Mutations in a minibinder against human Hikeshi

Target, human protein Hikeshi (HIKESHI): MFGCLVAGRLVQTAAQQVAEDKFVFDLPDYESINHVVVFMLGTIPFPEGMGGSVYFSYPDSNGMPVWQLLGFVTNGKPSAIFKISGLKSGEGSQHPFGAMNIVRTPSVAQIGISVELLDSMAQQTPVGNAAVSSVDSFTQFTQKMLDNFYNFASSFAVSQAQMTPSPSEMFIPANVVLKWYENFQRRLAQNPLFW

Starting minibinder, 83 residues: SVEELAEEIRLALEYVQRIYERAKKLLEQGDVEKALMRLQLAYKWAKIALERAQELGLTELIEEAQELIQQIEELMEKIRESQ

Co-folded model of the target and the binder:
Amino acid sequence: MFGCLVAGRLVQTAAQQVAEDKFVFDLPDYESINHVVVFMLGTIPFPEGMGGSVYFSYPDSNGMPVWQLLGFVTNGKPSAIFKISGLKSGEGSQHPFGAMNIVRTPSVAQIGISVELLDSMAQQTPVGNAAVSSVDSFTQFTQKMLDNFYNFASSFAVSQAQMTPSPSEMFIPANVVLKWYENFQRRLAQNPLFW
Amino acid sequence: SVEELAEEIRLALEYVQRIYERAKKLLEQGDVEKALMRLQLAYKWAKIALERAQELGLTELIEEAQELIQQIEELMEKIRESQ
């Protein structure tokens, strides 16, 4: 059903059901997070005529949850990137999560997904600085992922002087990985949607 | 992979089960309208889960979805008969 992704972290795919129509992902160390991706996994869509309102929740100075409407995911737009770095001191939004008493540590925020009728969602207004161009933010996220992959893969490169060949092992020359990385970066910069 | 698709269907059925149990509690409290709203949501997702399980030939998940759909339908029928 739902997925939640932060750059440099494992994707979350098992949302906690906190009400019949409300689902939550925990975001530990949320102060270090600038962007979050919320998406539909694709096997189980929303029922017809329904979609998901996406909220961000963080504890205020009193430890009370502050909820802010980030935007929406639907069967027609099954993924979205949200900027949360500017929201950590913003005003709360009206929200359907009510007075949910979820015990949290001070460093843990939440992404909430409320399953609602599309007509009801159309009347809601997200916080003004949460919506990010999906193209620009996805490109930045993808660039950080590619940098991470390159650094990881290049850490496995060995000099020819250190190699003891094993017949059962296969090696990729480090320059092949670099060439792929540079080509993909260039194509992404020219057209963020080429993929 | 078929395994990842099966896990998503299984998780959806777990969510549907919890919606069904909440609807039963709402009926015990006399909240018939709220209970029916939950049952309609549970029914829609259970039918989708059944369709996906059938497309993938996942026999155990087909049976789980069919049983849950039957329970939901029986409870909705009881509500309609009591009105």

The site combined a hydrophobic patch (target M1, F23, I44, P47 and V115), exposed loop backbone around target T43, and an acidic edge at target E20 and D21. Binder helix 1 lay against it through residues including E8, A12 and Y15, and helix 2 through L41, W45 and I48. All structures and binding outcomes here were computed, and none was measured. Each design was made from the template, meaning the best design up to that point.

The first design was I19M+M37R. Binder I19 rested against target E20, while M37 had no steady contact. Predicted affinity stayed about level, and the template was kept. M19 also lay against E20, so methionine seemed an adequate substitute for isoleucine.

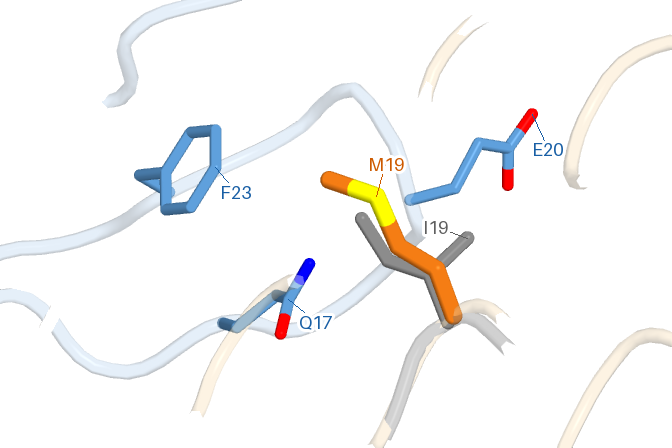
I19M near target Q17, E20 and F23, with the old binder overlaid on the new pose (old side chain gray, new one orange, target residues blue). Only one of the repeated predictions is pictured each time, with dashes for its possible hydrogen bonds; some don't hold up in repeat predictions, and the text doesn't count them.

M37R+E51L changed two helix 2 residues that did not engage the target. The modelled interaction was essentially unchanged, and neither mutation was kept. The new side chains found no partner either.

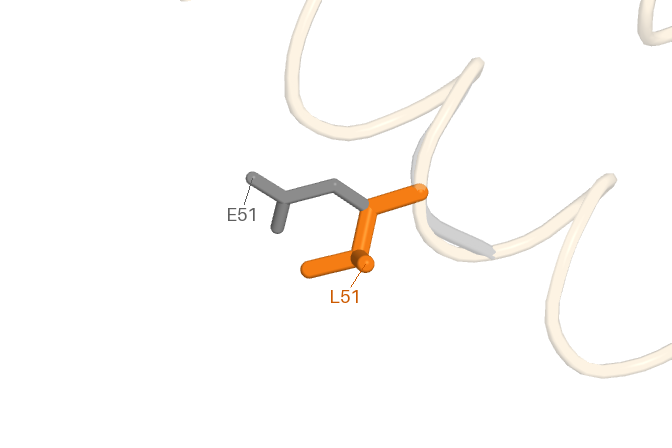
E51L, with the old binder overlaid on the new pose and no target residue close enough to draw.

In M37R+K44R, the second mutation replaced a binder lysine lying against target P47. The pair was expected neither to help nor to hurt, and the template stayed. R44 kept the contact, probably because both side chains offer a flexible hydrocarbon stem to the proline ring.

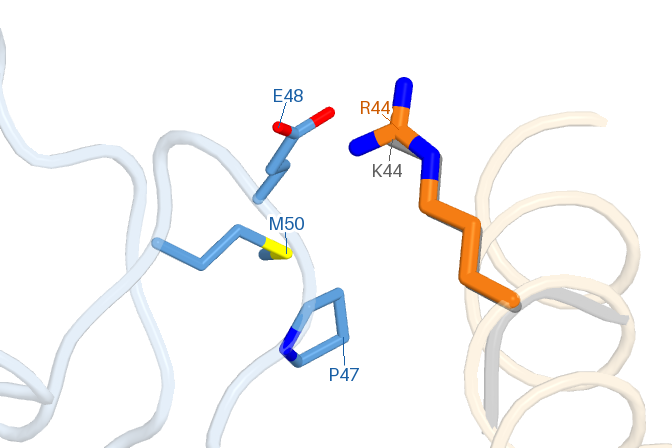
K44R beside target P47, E48 and M50.

M37R+K44M replaced the same lysine with an uncharged side chain. The modelled interface improved slightly, and this became the template. Binder M44 still sat on target P47, and R37 remained free. Methionine may suit the nonpolar ring, though it was never tested alone.

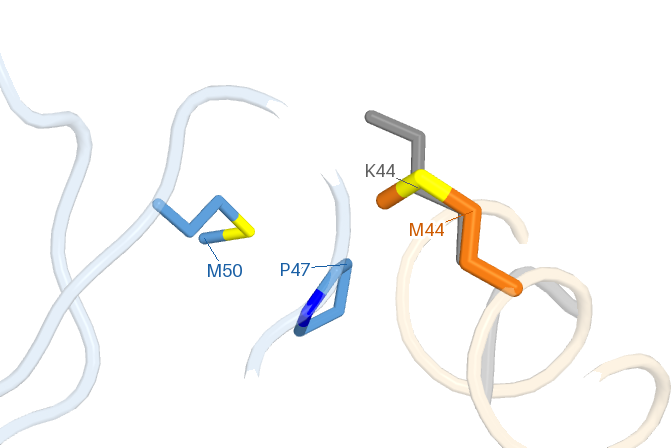
K44M beside target P47 and M50.

L11M+Y15L+I19G+R52L altered four interface residues. Binder L11 had touched target A14, I19 had touched E20, and R52 had hydrogen-bonded to the T43 backbone. Binder Y15 had covered target M1, Q17 and F23 while bonding to the A15 backbone. Predicted affinity fell sharply, and the design was dropped. The binder could no longer be placed reliably. Removing hydrogen-bonding groups and putting glycine in a helix were plausible costs, but they could not be separated.

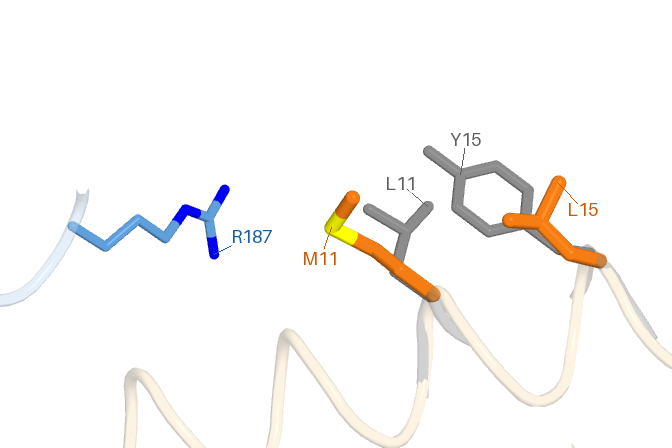
Y15L and L11M, with the old binder overlaid on the new pose and target R187 drawn.

Next came L11R+K34E+R38A+M44K. Binder L11 had leaned on target A14, R38 had formed a salt bridge with target E20, and M44 had met target P47; K34 had no steady partner. The modelled interaction got much stronger, and all four mutations were carried forward. R11 kept the A14 contact and added a hydrogen bond to the target T13 backbone. A38 only grazed E20, which binder L41 now touched. The new hydrogen bond was an attractive explanation, but no design isolated it.

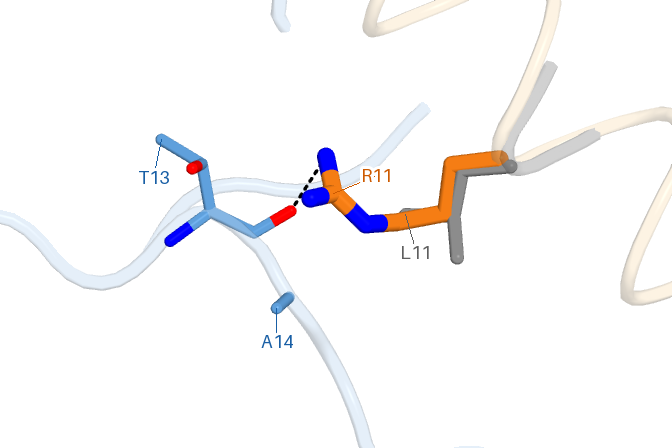
L11R beside target T13 and A14.

R22H+E34K replaced binder R22, which was salt-bridged to target E20, and the unengaged E34. Predicted binding hardly moved, so the template stood. H22 scarcely reached E20, binder L41 lost its contact there, and K34 found no partner. The bridge from position 22 appeared dispensable.

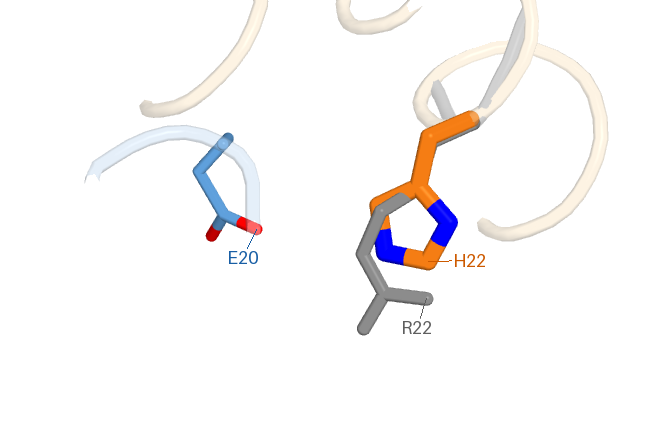
R22H beside target E20.

A12G+E34K paired the same lysine mutation with removal of the binder methyl group tucked against target M1 and I44. This was expected to hurt slightly and was not kept. G12 made only glancing contact, and binder E8 lost its packing against both target residues. Alanine probably filled a small space there and steadied the helix.

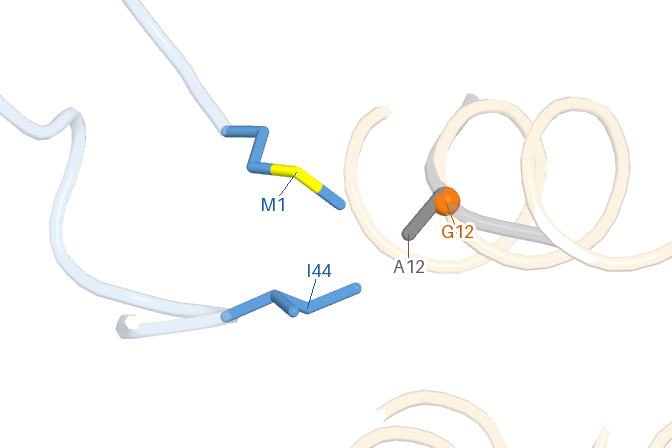
A12G beside target M1 and I44.

A49W enlarged a helix 2 alanine that had just brushed target I44. The modelled interface deteriorated severely, and the mutation was discarded. No trustworthy pose emerged, but a likely reason was that the indole ring had no room without displacing the target loop or the binder's own helices.

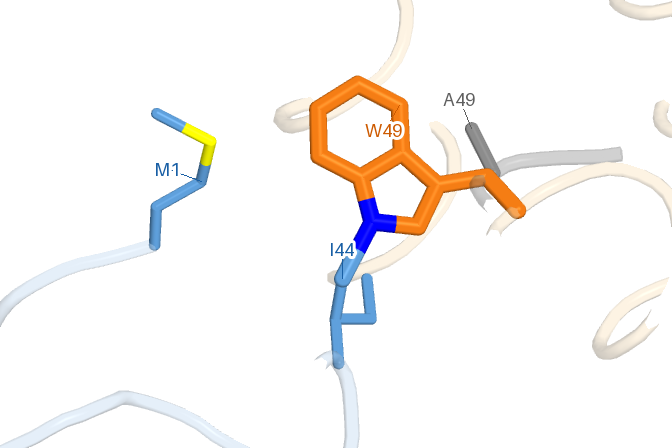
A49W near target M1 and I44.

E14R reversed the charge of a helix 1 residue with no steady target contact. Predicted affinity remained about the same, and the template was retained. R14 stayed unengaged. Binder E8 lost its packing on target M1 and binder R22 its bridge to E20, again suggesting that this bridge mattered little.

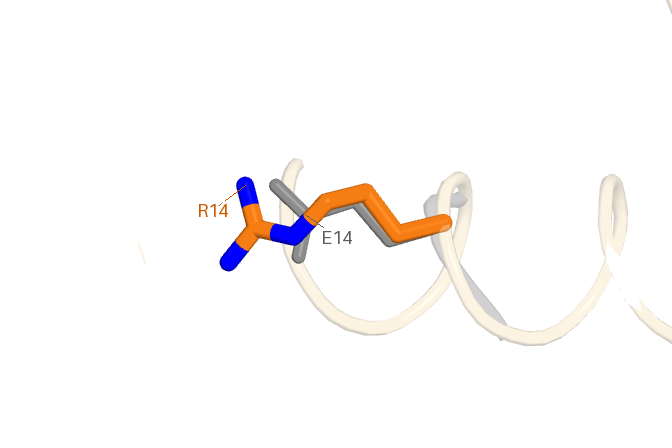
E14R, with no target residue close enough to draw.

I19H+E34K changed the binder isoleucine lying against target E20, along with the free E34. The pair was predicted to diminish binding greatly and was rejected. The pose was too uncertain to show contacts. Because E34K had appeared in designs with little or no penalty, suspicion fell on histidine. Position 19 had accepted methionine, so it may need a nonpolar side chain despite its acidic neighbor.

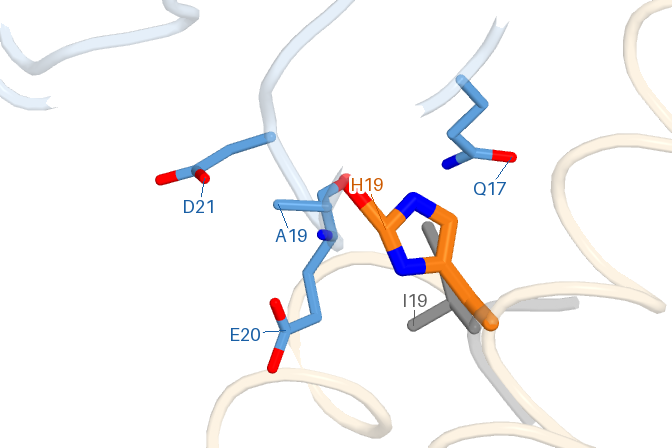
I19H near target Q17, A19, E20 and D21.

E34R changed that free binder glutamate on its own. Predicted affinity rose, and the design became the template. R34 lay against target E20 and formed a salt bridge with it. Binder L41 traded its E20 contact for target P47, and binder W45 gained target F2. Lysine at 34 had made no such bridge, so arginine's reach and broad guanidinium group probably mattered beyond charge alone.

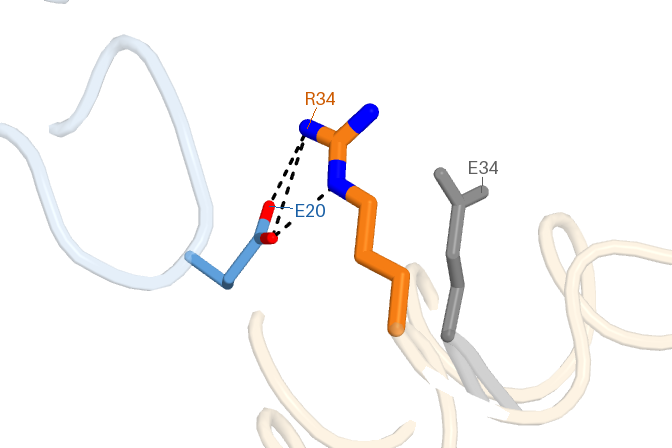
E34R beside target E20.

R34K+K47R exchanged the bridging arginine and binder K47, which had no steady contact. The modelled interaction got weaker, and the template held. K34 only skimmed target E20, R47 gained nothing, and the recent contacts of binder L41 with P47 and W45 with F2 disappeared. Loss of the bridge was the likeliest cause.

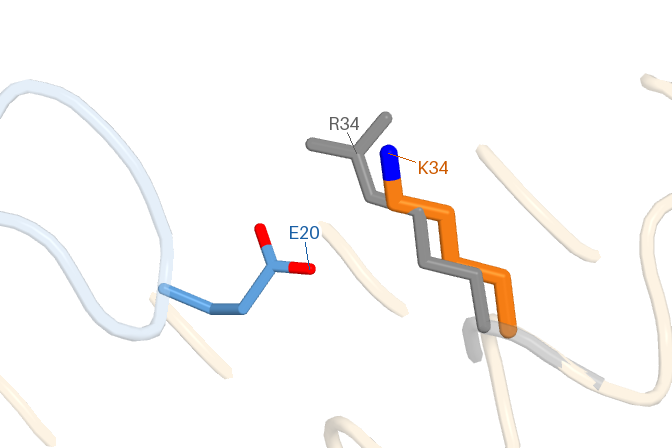
R34K beside target E20.

Y15W+R34K replaced that arginine again, together with the binder tyrosine that covered target M1, Q17 and F23 and bonded to the A15 backbone. Predicted affinity fell steeply, and neither mutation was kept. W15 preserved the packing but lost the hydrogen bond, and K34 left E20. Binder E8 also lost its bonds to the target M1 and I44 backbone, and A12 its contact with M1. The larger ring may have pushed helix 1 out of position, adding to the cost of the lost bridge.

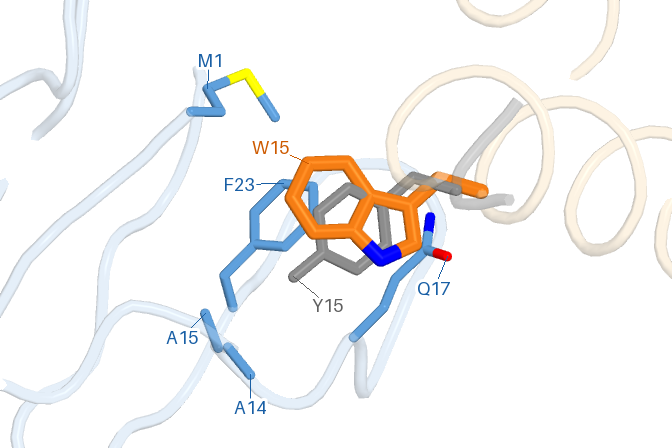
Y15W among target M1, A14, A15, Q17 and F23.

R34K+K44I altered the binder residues that met target E20 and P47, respectively. The modelled interface deteriorated markedly, and the design was set aside. The new isoleucine still touched P47, but K34 had no partner, binder L41 lost target P47 and M50, and W45 lost F2. Since lysine, arginine and methionine had all been tolerated at 44, a rigid, β-branched side chain may have fitted poorly, although its effect was not separated from R34K.

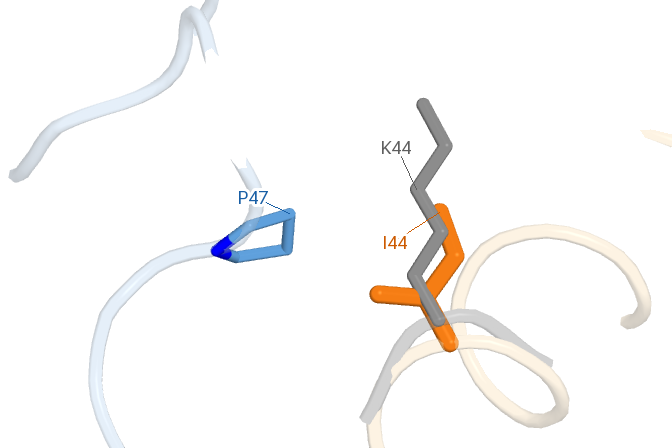
K44I beside target P47.

The best design overall was the template produced by E34R. Relative to the start it carried L11R+K34R+M37R+R38A, with much higher predicted affinity and a confidently modelled interface.

Final sequence: SVEELAEEIRRALEYVQRIYERAKKLLEQGDVERALRALQLAYKWAKIALERAQELGLTELIEEAQELIQQIEELMEKIRESQ

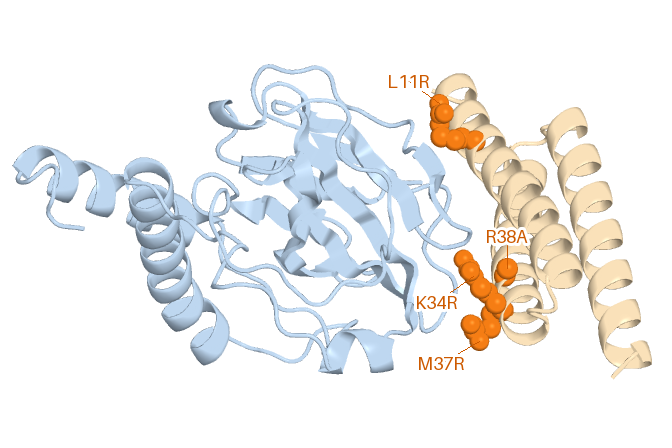
The final complex, with the target pale blue, the binder pale orange and side chains that differ from the start as orange spheres.

Taken together, the predictions favored a binder that covered the hydrophobic patch and hydrogen-bonded to the target backbone around it. On binder helix 1, that meant E8 bonding to target M1, T43 and I44, a small alanine at 12, tyrosine at 15 for both ring packing and a hydrogen bond, and isoleucine or methionine at 19. Arginine at 11, reaching target T13, and alanine at 38 were favored as part of a group. On binder helix 2, the predictions preferred arginine at 34 to pair with target E20, and a long, flexible side chain at 44 against target P47. Binder L41, W45 and I48 supplied hydrophobic packing but, like E8, were never varied, while R52 held the target T43 backbone.

The predictions disfavored bulk at binder position 49. With less certainty, because these mutations came in combinations, they also argued against glycine at 12, leucine or tryptophan at 15, glycine or histidine at 19, lysine in place of R34, and isoleucine at 44. Mutations at binder 14, 37 and 51, which never steadily met the target, brought no clear predicted benefit.